# Mutating a nanobody against a FecR domain protein

The target is a FecR protein domain-containing protein from Alphaproteobacteria.

Target sequence, possibly a single domain: MGGVQQVLKAAALAVALAWSAAVGPAQADDRLIGTVKTAEGEVALVRGNATLAAAVGDDVQLHDRLRTGSDGSVGVTLNDGTLISLGPNSLFEFSEFEYAPQRGAFGFLGTIDGGTMLYSSGKVGKLAPDRTRIKTPISVIAVRGTRFAVGLPAAAGN

Starting nanobody, numbered sequentially along its chain: QLQLVESGGGLVQAGGSMRLSCAASRNIVNYEMGWHRQAPGKQRELVAKILVGIITYADSVKGRFTISRDNTKNTVYLQMNSLKVEDTAVYYCAARRGLKGNTYWGQGTQVTVSS

The predicted pose of the binder on its target:
Amino acid sequence: MGGVQQVLKAAALAVALAWSAAVGPAQADDRLIGTVKTAEGEVALVRGNATLAAAVGDDVQLHDRLRTGSDGSVGVTLNDGTLISLGPNSLFEFSEFEYAPQRGAFGFLGTIDGGTMLYSSGKVGKLAPDRTRIKTPISVIAVRGTRFAVGLPAAAGN
Amino acid sequence: QLQLVESGGGLVQAGGSMRLSCAASRNIVNYEMGWHRQAPGKQRELVAKILVGIITYADSVKGRFTISRDNTKNTVYLQMNSLKVEDTAVYYCAARRGLKGNTYWGQGTQVTVSS
Repeated sequence: MGGVQQVLKAAALAVALAWSAAVGPAQADDRLIGTVKTAEGEVALVRGNATLAAAVGDDVQLHDRLRTGSDGSVGVTLNDGTLISLGPNSLFEFSEFEYAPQRGAFGFLGTIDGGTMLYSSGKVGKLAPDRTRIKTPISVIAVRGTRFAVGLPAAAGN
Repeated sequence: QLQLVESGGGLVQAGGSMRLSCAASRNIVNYEMGWHRQAPGKQRELVAKILVGIITYADSVKGRFTISRDNTKNTVYLQMNSLKVEDTAVYYCAARRGLKGNTYWGQGTQVTVSS
């Protein structure tokens, strides 16, 4: 379906403005931002209303959330080489990711609501550090440098 | 690969209780575990599922059924209380992991609720 991506891009202004009901399973390919590289213990990938056990090789989309249990950990590599790792009892969302060097468009926003994470920079963080941020319950932190760690109380279950 | 064996089914009077068990042949910590059921002439339907403290119940069983798991025993349970005749079905244990993963199914155990 090579033409579907071009049609979606051509209709993207209209679709983005309308959030049309026509936005279905096919839009998942345009929003693919990375891949699960490691998954140990209990790890849930939450996508919209769906929840599934994460496995190595699973595609990650924008706005996916990862939740880890008390024995869980997960590692994700984004398309620009950014590494995101979560320790136990964590809840994290890929809130913003744009890596389009041909358009000069870069951005990353990760939202962590609890638990622990490690960030290791990829091309977005190196080329646009001013657009690389981590949001916590109490602040938004601009990430500087090649690695960044966050430690928060365990994610509230409910 | 992963094998699932259900037990605990049988005949019970309406209003009664029953507990189903599902023994897995391997570690299940990385799996979403669930129970489904199929009544005669109907499609198989979700009853309950559990992953990382996220539990989903079908509306028809909320408040009456409880899913739990014991990862150290590789076992999943379904406690069924206040059973109704419409709960009569074959109950299947299921396990799934990953976007592309197949669902593993047990052989099923019959639950019959008499009035």

None of these binders has been made or tested, so every structure and binding effect is a prediction.

## Step 1: E32L and R96H

Problem: Do E32L and R96H give better affinity than the starting design has?

Solution: Yes, better predicted affinity. Binder Glu32 in CDR1 only grazes target Thr51 and Ala53, and Arg96 in CDR3 grazes Ala53. Both replacements rest against target Trp19, as do binder His36, Leu46 and Lys49, while binder Leu51 leaves target Leu52. Shedding two charges may suit the tryptophan's ring, though neither mutation can take the credit alone. This design becomes the template, the best so far, on which we build.

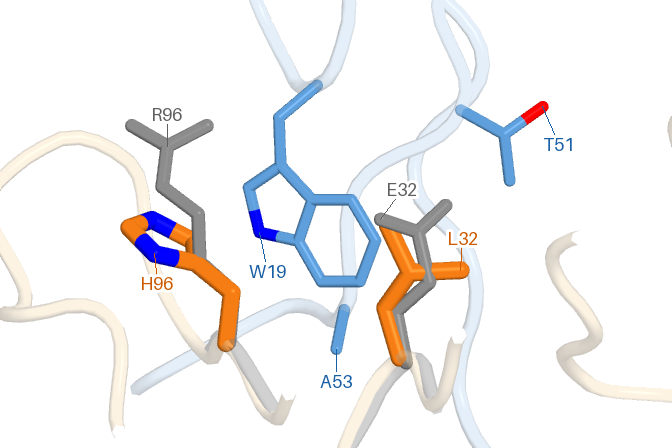
E32L and R96H near target Trp19, Thr51 and Ala53, with the old binder overlaid on the new pose, old side chains gray, new ones orange and target residues blue. In every panel, a dashed line is a polar contact in that particular model; the text counts only contacts that most of the models share.

## Step 2: L32E and R97Y

Problem: Does the nanobody bind better with L32E and R97Y?

Solution: No, it is predicted to bind far worse. In the template, Leu32 meets target Trp19, and Arg97 in CDR3 meets target Ala53 and Ala55. The mutant cannot be placed reliably, and either change could be responsible. We keep neither.

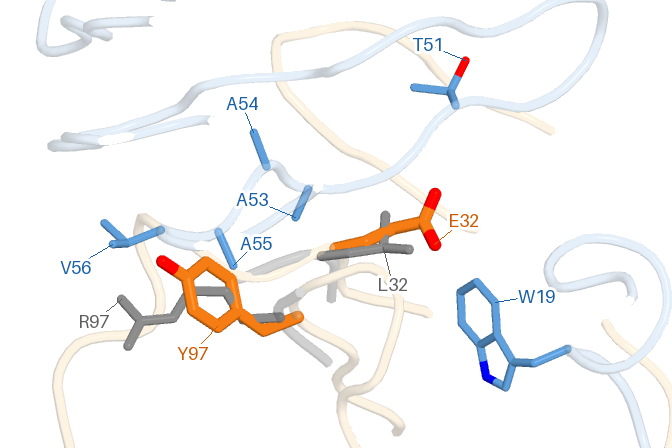
L32E and R97Y with target Trp19, Ala53 and Ala55.

## Step 3: K100R

Problem: Is there any binding penalty from K100R?

Solution: None is predicted, and no bonus either. Neither lysine nor arginine makes lasting contact with the target from this CDR3 position, which probably explains the indifference. Lys100 stays.

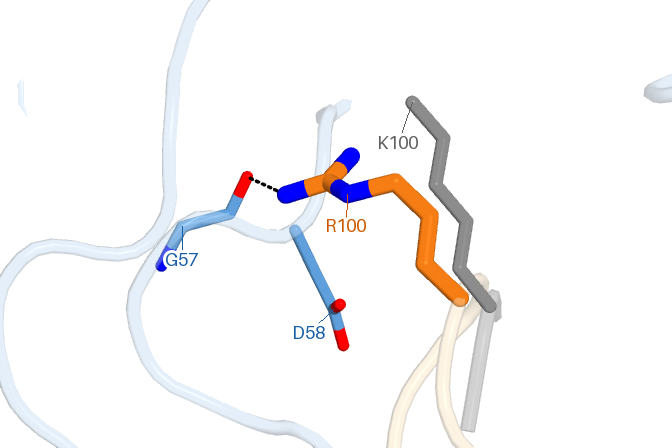
K100R with target Gly57 and Asp58.

## Step 4: L32Y and V52D

Problem: Do L32Y and V52D improve on the template's affinity?

Solution: No, computed affinity is far poorer. Binder Leu32 touches target Trp19, while Val52 in CDR2 nestles against target Glu42, Val43 and Arg67, with a backbone hydrogen bond to Glu42. The mutant has no dependable pose. Aspartate might repel Glu42, but the bulkier tyrosine could also be at fault. Both are dropped.

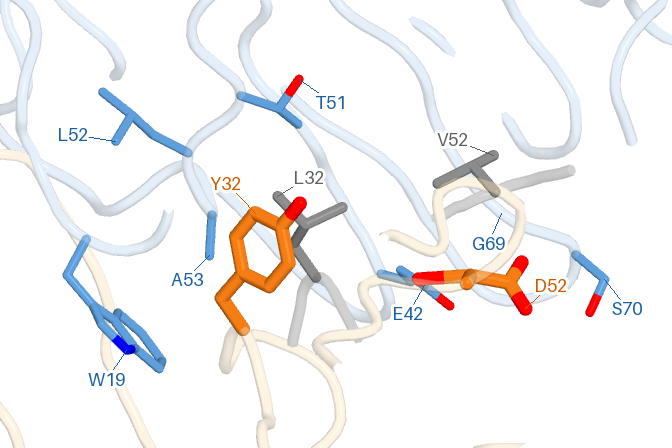
L32Y and V52D with target Trp19 and Glu42.

## Step 5: L32F

Problem: Is binding better with L32F?

Solution: No, far worse in the prediction. Phe32 keeps leucine's contact with target Trp19 and adds Thr51 and Leu52, while binder Leu46 loses Trp19. The ring may be too bulky here; touching more of the target need not help. Leu32 stays.

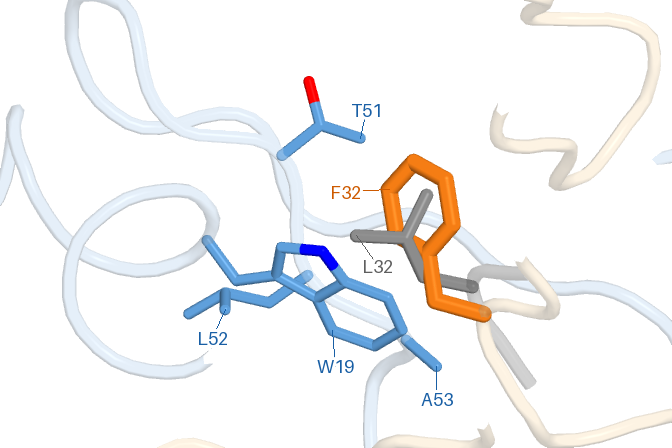
L32F with target Trp19, Thr51 and Leu52.

## Step 6: R97F

Problem: Does R97F carry a binding penalty?

Solution: Yes, a large predicted penalty. Phe97 covers target Ala53 and Ala55, as arginine does, plus Ala54, and binder Leu51 gains target Thr51. A hydrophobic ring on alanines looks reasonable, so these contacts do not explain the loss. We retain Arg97.

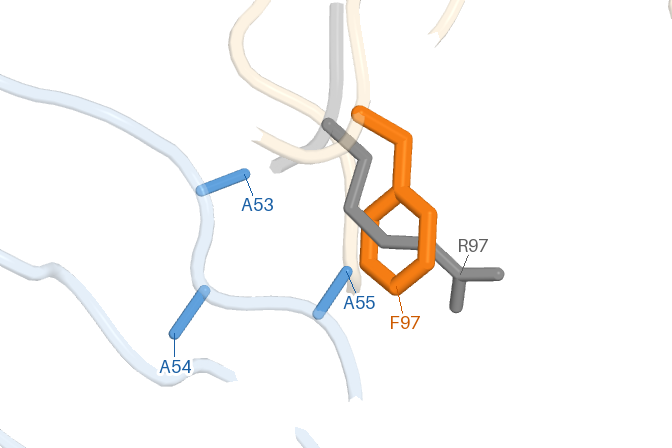
R97F with target Ala53, Ala54 and Ala55.

## Step 7: V29Y and I54Y

Problem: Do V29Y and I54Y give better affinity than the template has?

Solution: No, modelled affinity is about equal. In CDR1, Tyr29 keeps valine's contact with target Gly41 but loses Glu42. In CDR2, where Ile54 touches only target Arg67, Tyr54 adds a hydrogen bond to it and reaches Ala44, Val46 and Thr51. Binder Val52 loses target Val43. Gains and losses may cancel, and the template is unchanged.

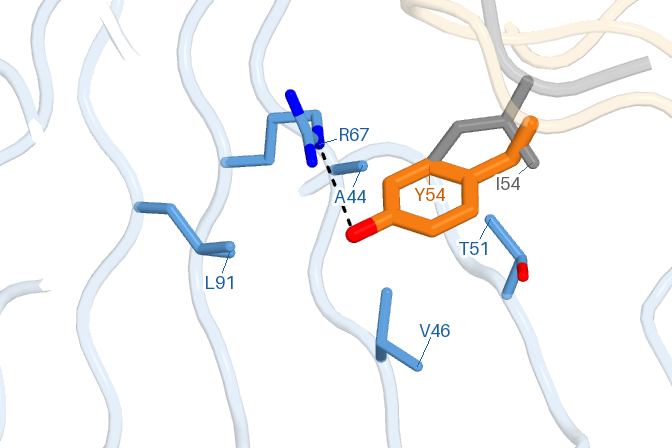
I54Y with target Ala44, Val46, Thr51 and Arg67.

## Step 8: R97H

Problem: Does the nanobody bind better with R97H?

Solution: No, it is expected to bind worse. His97 holds target Ala55 but gives up Ala53. Elsewhere, binder His36 gains a hydrogen bond to target Trp19, binder Leu46 leaves that tryptophan, and binder Leu51 meets target Thr51. Taken with R97F, this suggests that rings fit poorly at position 97. Arg97 stays.

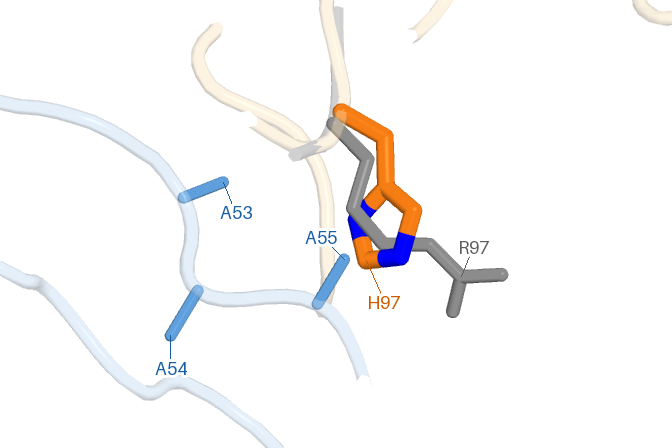
R97H with target Ala53, Ala54 and Ala55.

## Step 9: V52H

Problem: Any binding penalty from V52H?

Solution: Yes, a large computed one. His52 still touches target Glu42 and Val43, but lacks valine's backbone hydrogen bond and its contact with Arg67. The binder shifts, its Ile54 also losing Arg67 and its Leu51 gaining target Leu52. The ring probably needs more room than the site offers, and we discard it.

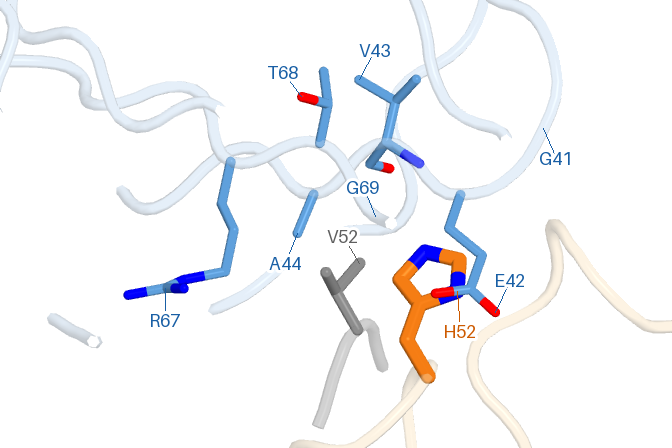
V52H with target Glu42, Val43 and Arg67.

## Step 10: R97V

Problem: Does R97V raise affinity above the template's?

Solution: No, predicted affinity is about equal. Val97 keeps target Ala53 and loses Ala55, so arginine's charge and reach appear dispensable. Binder Leu46 again loses target Trp19, which suggests that this loss alone does not account for earlier penalties. The template keeps Arg97.

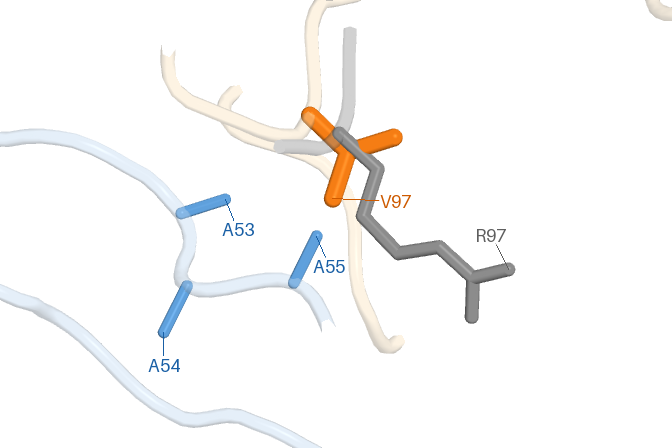
R97V with target Ala53, Ala54 and Ala55.

## Step 11: V52R

Problem: Is the target bound better with V52R?

Solution: No, modelled binding is far worse. Valine's fit against target Glu42, Val43 and Arg67 gives way to a complex with no trustworthy arrangement. Arginine could in principle pair with Glu42, but it may be too long or be repelled by Arg67. We set it aside.

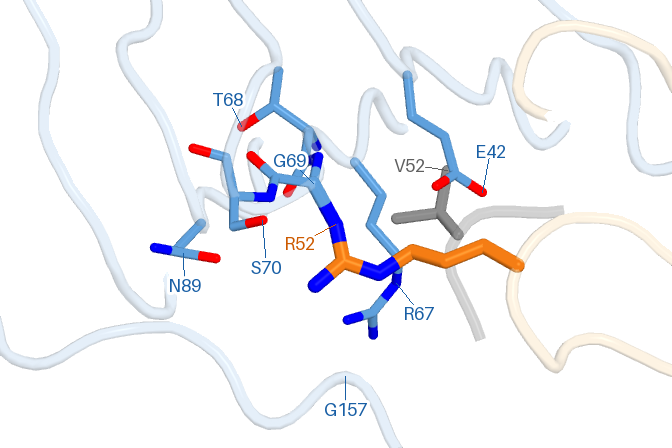
V52R with target Glu42, Arg67 and Thr68.

## Step 12: K49I

Problem: Does K49I cost any binding?

Solution: Yes, a penalty is predicted. Lys49 in CDR2 lies against target Trp19, whereas Ile49 finds no consistent partner. The binder moves, and its Leu46 also loses Trp19. Lysine's long, positively charged side chain may suit the aromatic ring better than a short, branched one does. Lys49 stays.

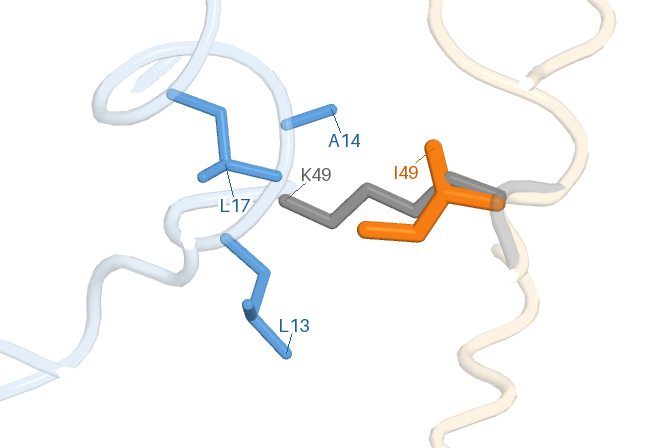
K49I with target Leu13, Ala14 and Leu17, the old binder overlaid on the new pose.

## Step 13: V29A

Problem: Does V29A give better affinity than the template has?

Solution: Yes, better computed affinity. Val29 touches target Gly41 and Glu42, while Ala29 touches only Gly41, and binder Leu51 and Arg69 now settle against Glu42. Trimming the side chain may let those residues approach the glutamate more closely. This design becomes the template.

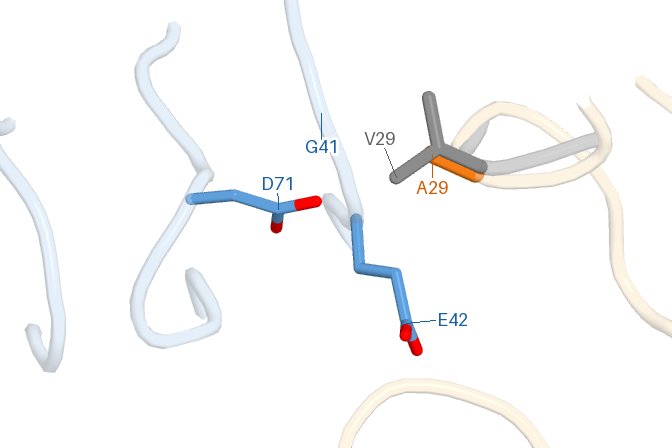
V29A with target Gly41, Glu42 and Asp71.

## Step 14: V52A

Problem: Does the nanobody bind better with V52A?

Solution: Yes, it is predicted to bind better. In the current template, Val52 contacts target Glu42, Val43, Ala44, Arg67 and Thr68. Ala52 keeps only Glu42 and Arg67, along with the backbone hydrogen bond, and binder Leu51 picks up Val43. A tight site would explain both this gain and the losses with larger residues. Ala52 enters the template.

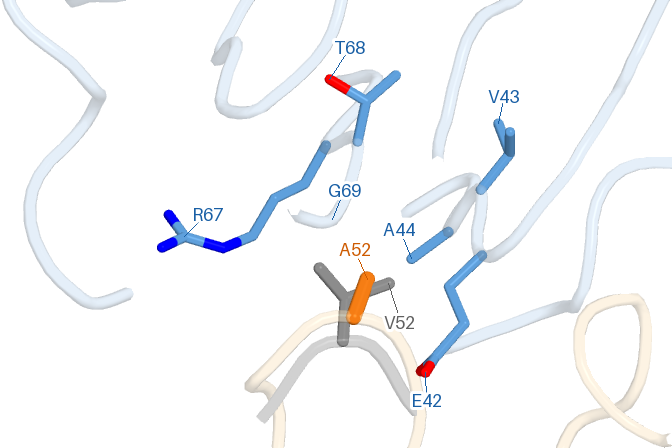
V52A with target Glu42, Val43, Ala44, Arg67 and Thr68.

## Step 15: Y31K

Problem: Is there a binding penalty from Y31K?

Solution: None is expected, nor any bonus. Tyrosine and lysine at this CDR1 position both merely brush target Ala53. Binder Ala29 and Asn30 lose target Gly41, while new hydrogen bonds reach the target backbone, from Ala29 to Glu42 and from binder Arg97 to Ala39 and Ala54. The exchanges may balance. Tyr31 stays.

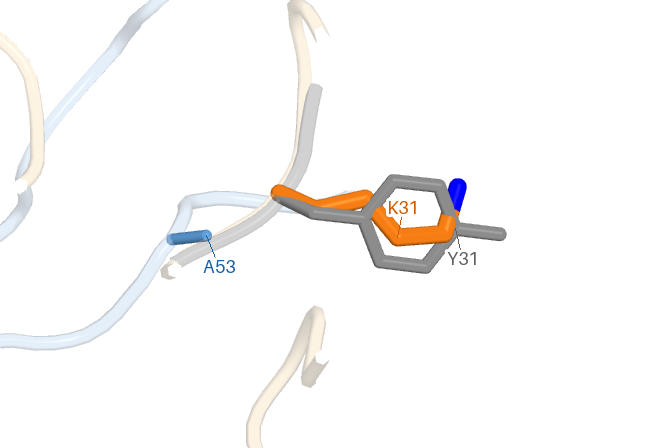
Y31K with target Ala53, the old binder overlaid on the new pose.

## The design with V29A, E32L, V52A and R96H

The best design is the template from step 14. It is predicted to bind far better than the starting nanobody, and its interface is modelled with confidence.

Final sequence: QLQLVESGGGLVQAGGSMRLSCAASRNIANYLMGWHRQAPGKQRELVAKILAGIITYADSVKGRFTISRDNTKNTVYLQMNSLKVEDTAVYYCAAHRGLKGNTYWGQGTQVTVSS

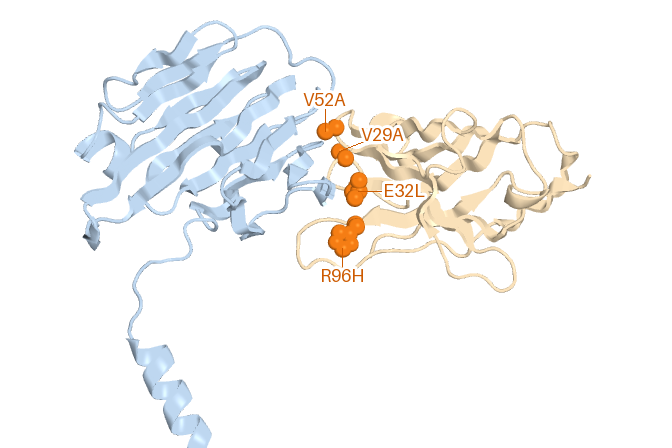
The whole final complex, with the target pale blue, the binder pale orange and the side chains changed by V29A, E32L, V52A and R96H as orange spheres.

## What does this target want from a binder?

The predictions favor a grip on two patches. Around target Gly41 to Ala44 and Arg67, binder Ala29, Leu51, Ala52 and Ile54 supply nonpolar contact. Binder Asn30 hydrogen-bonds to the Gly41 backbone, while the framework holds target Glu42 through a salt bridge from Arg69 and a hydrogen bond from Asn71. Along target Leu52 to Asp59, CDR3 takes over: its Arg97 lies across Ala53 and Ala55, its Gly98 pairs backbones with Ala53, and its Leu99 meets Leu52, Asp58 and Asp59.

On the binder, the predictions favor small side chains at 29 and 52, arginine or valine at 97, lysine at 49, and Leu32 together with His96. These last three meet target Trp19 in earlier models, but those contacts are not part of the final predicted interface, so their role is less certain.

The predictions disfavor histidine or arginine at 52, rings at 97, phenylalanine at 32 and isoleucine at 49. Near target Glu42, they reward making room over adding bulk.